# Mutational analysis of a minibinder against a Bacillota histidine kinase

Target, a Bacillota histidine kinase or possibly one domain of it: MFQVEHYNGTREENYELVIKQLKALIADEPNMIANLANASALLNVFLKEINWVGFYLTDEENMLVLGPFNGLPACVRIPFGRGVCGTAASTKETQLVEDVHQFPGHIACDAASQSEIVVPMVKNGKVIGVLDIDSPIKGRFDKVDQLYLEKFVEVILAEIK

Starting design, an 87-residue helical minibinder: QSRARAEVRRVLDLADKFEEIVDRARESRDLLERAYQVVLEIAREADRVIERYGDTPEGRRLRRFRAIYVQAALRRLQRIREELARQ

Structure prediction before any mutation:
């Protein structure tokens, strides 16, 4: 799990590289959908052992709607408080889930998914969406992933007016 | 391992340097040229790492970084150059 040899430090630096790439890609683009599409694509190439990465966007009060993503077709609408994504939205806290089948109220959009991390996108106290990443391996994500995916989201949020 | 980390850190430090100066590149042609030279240095340093590590994960990561970051940075500087030329 955490015992990828020489992974410490290298993981952080690899995340820093991808965050630099994101920052450079979105710096001159005002369209949020375009930026999220590139952000999803960037993470999809960078992260190993995942089966889905993408965004849900708040469309109306307390509802997430499918945004740009990479992977198989997914659930289109997820209410706040429902499933891992909805819980991240309602709590405004990252959900780091070792085993999705042990998560109360889990919504199974893809049967292959075993673990998940969802980072809420909060701007000025309002949830504008979530970053959602699934893996077919239990325990795929850890605190290093959480730290840097939160920084990744911060870069996206900084470009939103 | 420590060599690879030092090489990646050097690329990251250069990217930090570019990000510190790029907004100021609008202030003068001298600052724009300095920003351009930093981008070229990023490209050269990334190319050294890419050549050393080849088609390993390290090499592929730096190849992607080089393609995406340097191209985006050059586009941004080209835009600034056009702005300055209209003054």

The site was a mostly helical face of the target, where the nonpolar Leu17, Ala24 and Leu25 lay among Glu13, Glu16, Lys20, Gln21 and Lys23, with loops at either end carrying Gly9 and Asp28. The starting binder covered it with helices 1 and 3. All structures and binding effects described here were computed, and none was measured. Each round mutated the binder and compared the result with the running best.

## The face of helix 1

Round 1 changed Val8 to Ile in helix 1, and the bottom line was improved predicted binding. Both side chains packed against the target's Leu17. Isoleucine keeps valine's branching and adds a carbon, so it probably filled this hydrophobic contact more completely. Ile8 was carried forward.

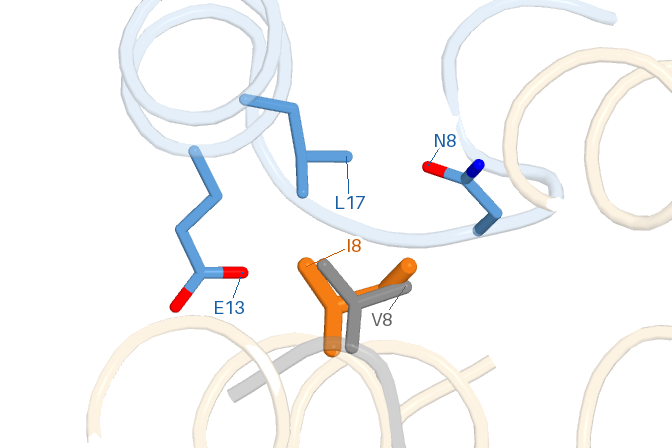
Val8 to Ile beside target Asn8, Glu13 and Leu17, with the old side chain gray, the new one orange and target residues blue. These views use one predicted model apiece and draw its polar contacts as dashes; the description keeps to bonds found in a majority of the models.

When round 2 changed Arg5 to His, near the start of helix 1, predicted binding went up. Arginine had rested on the target's Gly9, whereas histidine packed against target Thr10 and Glu13 and hydrogen-bonded to Glu13. The compact polar ring apparently more than repaid the loss of contact between binder Leu12 and that glutamate. His5 was kept.

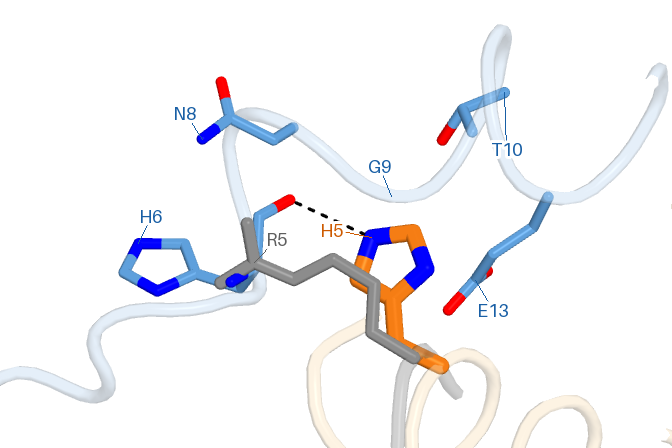
Arg5 to His with target His6, Asn8, Gly9, Thr10 and Glu13.

Under Asp16 to Gln, made midway along helix 1 in round 3, predicted binding was worse. The salt bridge to target Lys20 became a hydrogen bond, and although binder Phe65 gained contact with the same lysine, the result suggested that the negative charge mattered. Asp16 stayed.

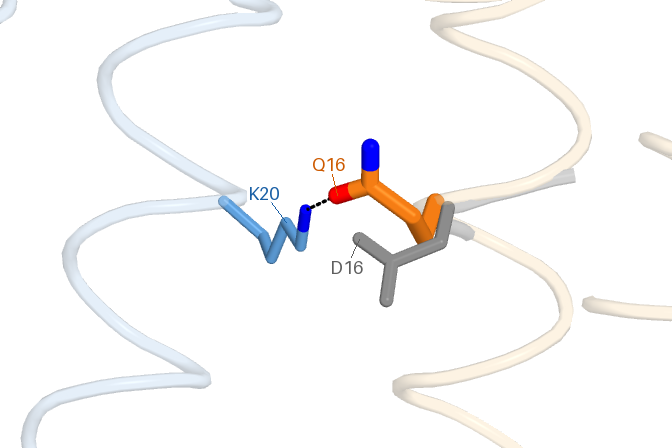
Asp16 to Gln facing target Lys20.

## Around Lys20, Ala24 and the Asp28 loop

In round 4, Arg76 to His in helix 3 left predicted target engagement comparable to the running best. Arginine had packed on target Ala27 and formed a salt bridge with Asp28, while histidine only packed against Asp28. Binder Arg79 took up a bridge to that aspartate and Phe65 reached target Lys20, which may have compensated. The mutation was not adopted.

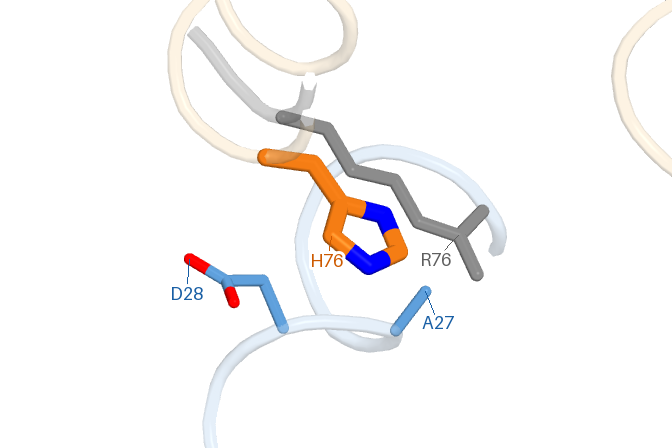
Arg76 to His with target Ala27 and Asp28.

For round 5's Ala15 to Glu variant, in helix 1, the interface was predicted to bind far worse. Alanine had packed against target Lys20, but the variant could not be placed reliably on the target. Glutamate might have been expected to pair with lysine, so lack of room was a plausible cause. Ala15 remained.

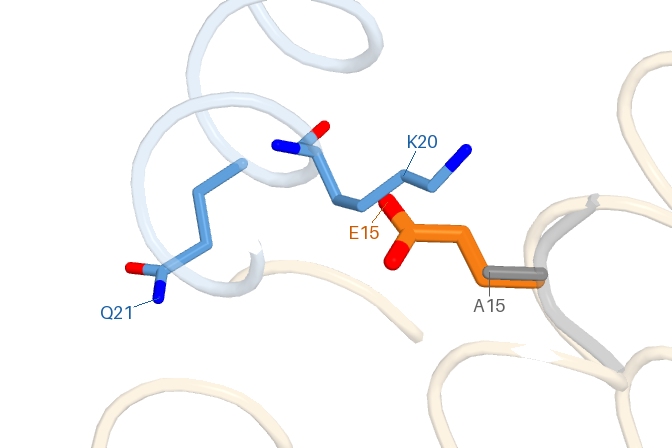
Ala15 to Glu, laid onto the earlier design's pose, near target Lys20 and Gln21.

Round 6 combined Ala4 to Leu in helix 1 with Tyr69 to Phe and Arg76 to His in helix 3, and on balance predicted binding was unaffected. Position 4 made no persistent contact as either residue. Phe69 kept tyrosine's packing on target Lys20 and Ala24 but lost Gln21. His76 packed on target Ala27 and Asp28, with binder Arg79 again supplying a salt bridge. The tyrosine hydroxyl seemed dispensable, although opposing effects could have cancelled. None of the three was retained from this round.

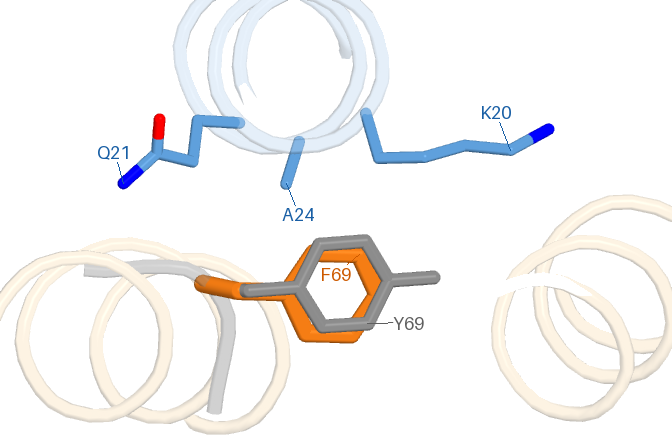
Tyr69 to Phe over target Lys20, Gln21 and Ala24.

When Ala72 in helix 3 became Met in round 7, predicted binding went down. Methionine kept the contact with target Ala24 and reached Leu25, but binder Arg26 lost its salt bridge to target Asp28. A long side chain may have disturbed the close approach that two facing alanines allow. Ala72 was kept.

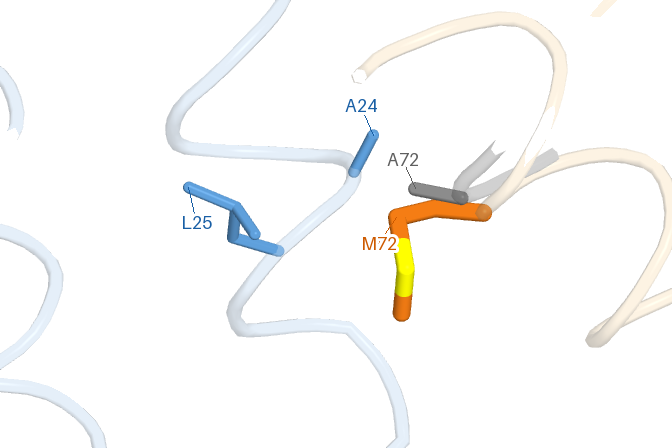
Ala72 to Met against target Ala24 and Leu25.

Under Ala15 to Gln, round 8's mutation in helix 1, predicted binding was far worse. Where alanine had sat against target Lys20, glutamine left no dependable bound arrangement. Since this neutral residue fared like glutamate, size looked a better explanation than charge, and the variant was dropped.

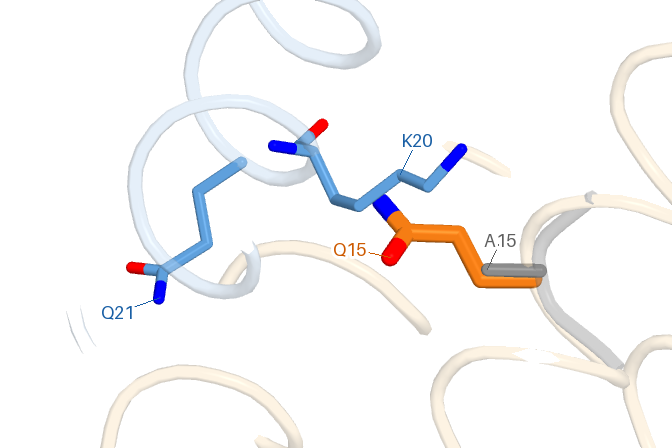
Ala15 to Gln, laid onto the earlier design's pose, near target Lys20 and Gln21.

Round 9 changed Arg76 to Tyr in helix 3, reducing predicted engagement relative to the running best. Like histidine, tyrosine packed on target Asp28 without a salt bridge, and binder Arg79 supplied one. This time, however, binder Arg26 also lost its bridge to Asp28, so the larger ring may have disrupted charge pairing around the loop. Arg76 stayed.

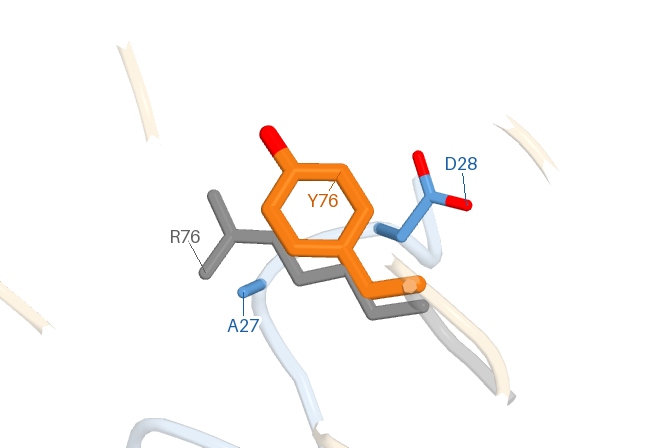
Arg76 to Tyr with target Ala27 and Asp28.

## Along helices 1 and 3

For the Phe65 to Asn variant of round 10, in helix 3, the interface was predicted to bind far worse. Phenylalanine had covered target Leu17 and Gln21, and with asparagine the complex had no well-defined pose. A small polar amide presumably could not replace the ring's broad nonpolar surface. Phe65 was retained.

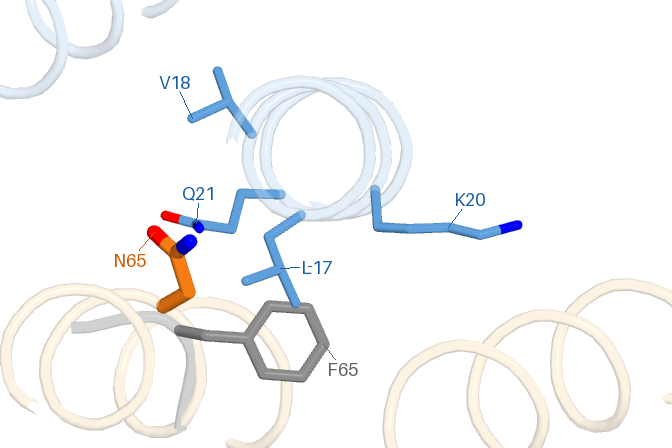
Phe65 to Asn, laid onto the earlier design's pose, with target Leu17, Val18, Lys20 and Gln21.

Round 11 changed Ser2 to Asn at the tip of helix 1, with the net result that predicted binding was unaffected. Neither residue touched the target consistently, so exchanging these small polar groups probably mattered little. The running best was unchanged.

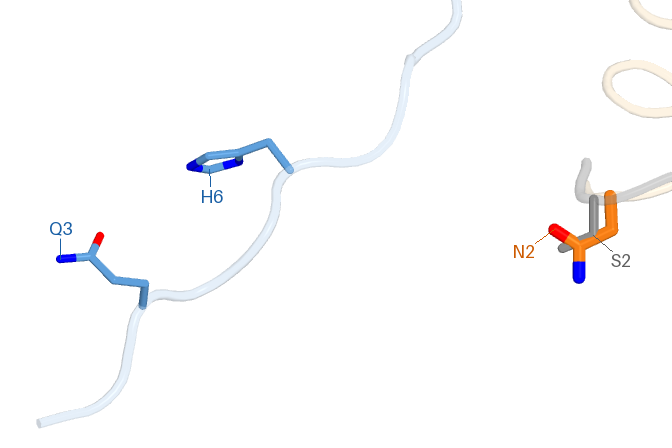
Ser2 to Asn with target Gln3 and His6.

With Ala15 to Tyr in helix 1, in round 12, predicted binding fell sharply. Alanine's contact with target Lys20 again gave way to an uncertain placement of the binder. Acidic, amide and aromatic replacements had now behaved alike, which strengthened the inference that the space was too tight for large residues. The variant was discarded.

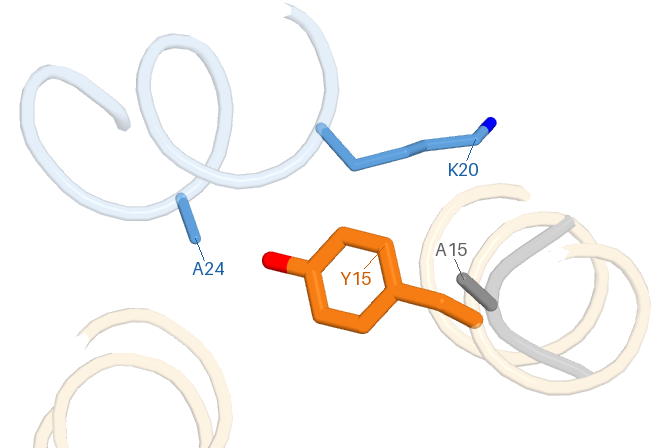
Ala15 to Tyr, laid onto the earlier design's pose, near target Lys20 and Ala24.

Under round 13's Glu19 to Pro, also in helix 1, predicted binding was far worse. Glutamate had packed against target Lys20 and Lys23 and formed salt bridges with both, whereas the variant yielded no trustworthy pose. Proline removes the charge and also interrupts a helix's backbone hydrogen bonding, and either could have been responsible. Glu19 stayed.

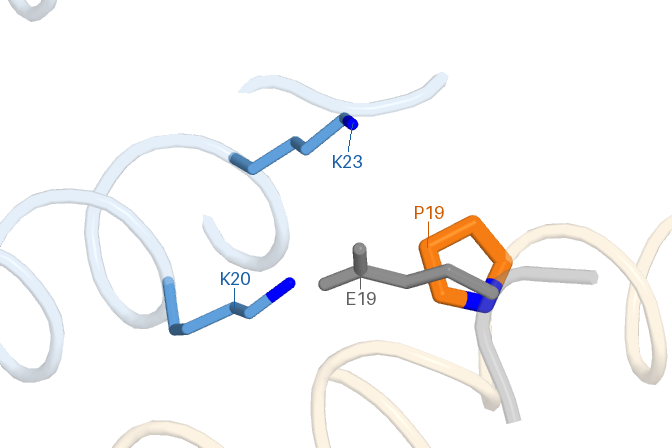
Glu19 to Pro, laid onto the earlier design's pose, with target Lys20 and Lys23.

In round 14, Ile68 to Leu in helix 3 left predicted engagement far below the running best. Isoleucine had packed on target Gln21 and Leu25, but leucine only grazed Gln21. Binder Arg26 and Arg76 lost their bridges to target Asp28, although Arg79 gained one. Because the two residues are isomers, the fit probably depended on where the side chain branched. Ile68 was kept.

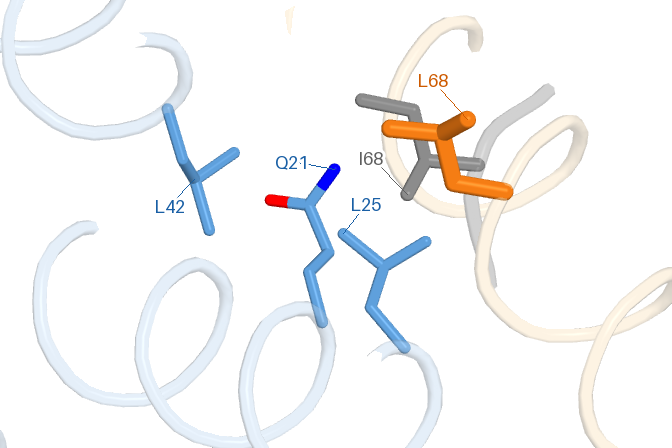
Ile68 to Leu with target Gln21, Leu25 and Leu42.

For round 15's Leu12 to Met variant, in helix 1, the interface was predicted to bind far worse. Methionine kept leucine's contacts with target Glu16 and Leu17 and added Lys20. Binder Ala15 and Glu19 lost their hold on that lysine, including Glu19's salt bridge, suggesting that the longer chain had displaced better partners. Leu12 remained.

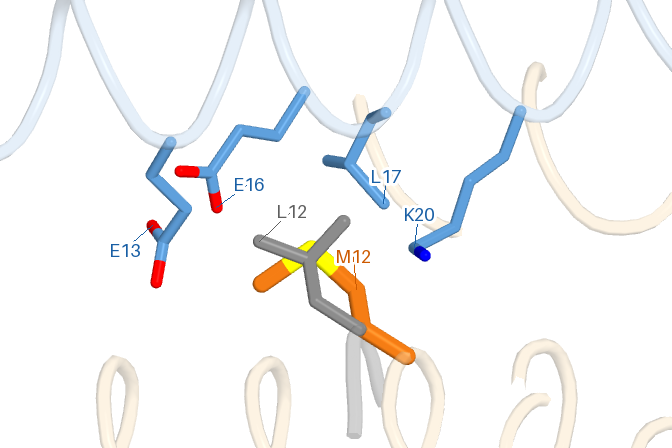
Leu12 to Met with target Glu13, Glu16, Leu17 and Lys20.

## The flanks of the binding face

Round 16 combined Ala4 to Leu and Ala15 to Ser in helix 1 with Glu58 to Ala in helix 3, and the overall result was improved predicted binding. Positions 4 and 58 had lacked stable contacts. Now Leu4 packed on target Tyr7 and Asn8, and the Ala58 backbone hydrogen-bonded to that of Tyr7. Binder Tyr53 and Thr56 also closed onto Tyr7, while Ser15 kept alanine's contact with target Lys20 and binder Leu12 gained one.

Enclosing the Tyr7 loop plausibly explained the gain, but no single mutation could be credited, and Leu4 had made no such contact in round 6. Serine's acceptance was consistent with a size limit at position 15. All three mutations were carried forward.

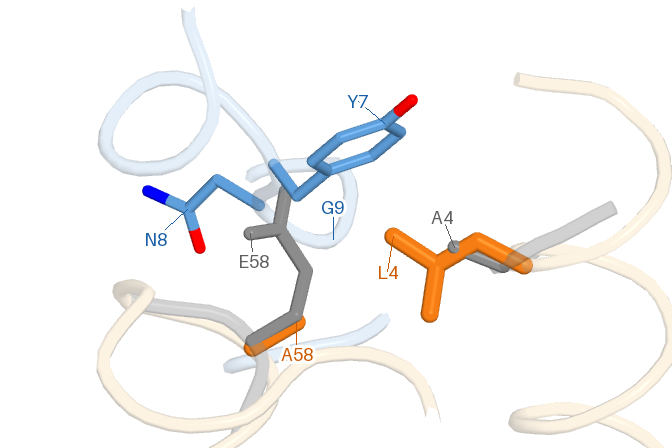
Ala4 to Leu and Glu58 to Ala, with the old binder laid onto the new pose, beside target Tyr7, Asn8 and Gly9.

When round 17 changed Tyr53 to His in helix 2, predicted binding went down. Tyrosine had packed on target Tyr7, but histidine made no lasting contact, and binder Thr56 and Ala58 also lost their interactions with Tyr7. The larger aromatic ring thus appeared to support the whole arrangement at this loop. Tyr53 was retained.

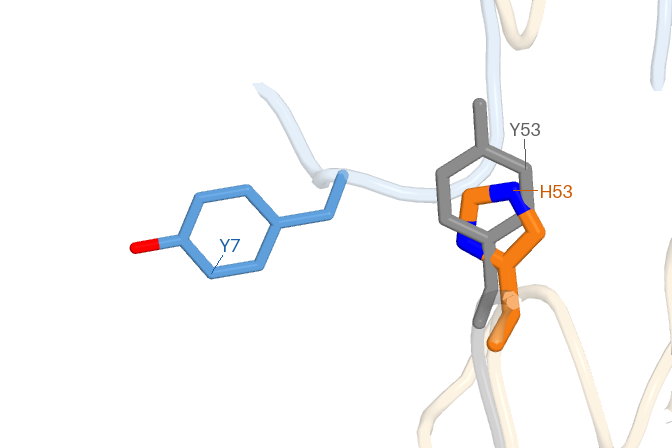
Tyr53 to His beside target Tyr7.

## What the target wants from a binder

The best design overall came from round 16 and differed from the start by Leu4, His5, Ile8, Ser15 and Ala58. It was predicted to bind far better than the starting design, with a confidently modelled interface.

Final design: QSRLHAEIRRVLDLSDKFEEIVDRARESRDLLERAYQVVLEIAREADRVIERYGDTPAGRRLRRFRAIYVQAALRRLQRIREELARQ

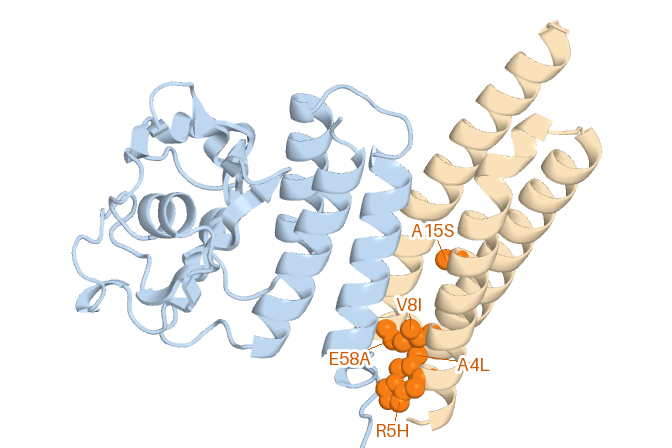
The final complex, with the target pale blue, the binder pale orange and side chains that differ from the start as orange spheres.

The predictions favored a closely fitted nonpolar center, with binder Ile8, Leu12 and Phe65 around target Leu17, and Ile68 against target Gln21 and Leu25. They also favored small residues where the helices approached closely: Ala or Ser at binder position 15 and Ala at 72. Binder position 69 appeared to accept either Tyr or Phe, though this was tested only in combination.

Around that center, the preferred binder had acidic Asp16 and Glu19 facing target Lys20, with Glu19 also reaching Lys23, and His5 hydrogen-bonding to target Glu13. Arginines paired with target Asp28, although His was tolerated at binder position 76. At the other end, the predictions favored enclosing target Tyr7 with binder Tyr53, Leu4 and the backbone of Ala58.

The changes to avoid in the binder, by these predictions, were large residues at 15, Met at 12 or 72, Leu at 68, Asn at 65, Pro at 19, Tyr at 76, His at 53 and loss of the charge at 16. Added contacts and chemically conservative substitutions were both predicted to weaken binding in cases where neighboring interactions were lost.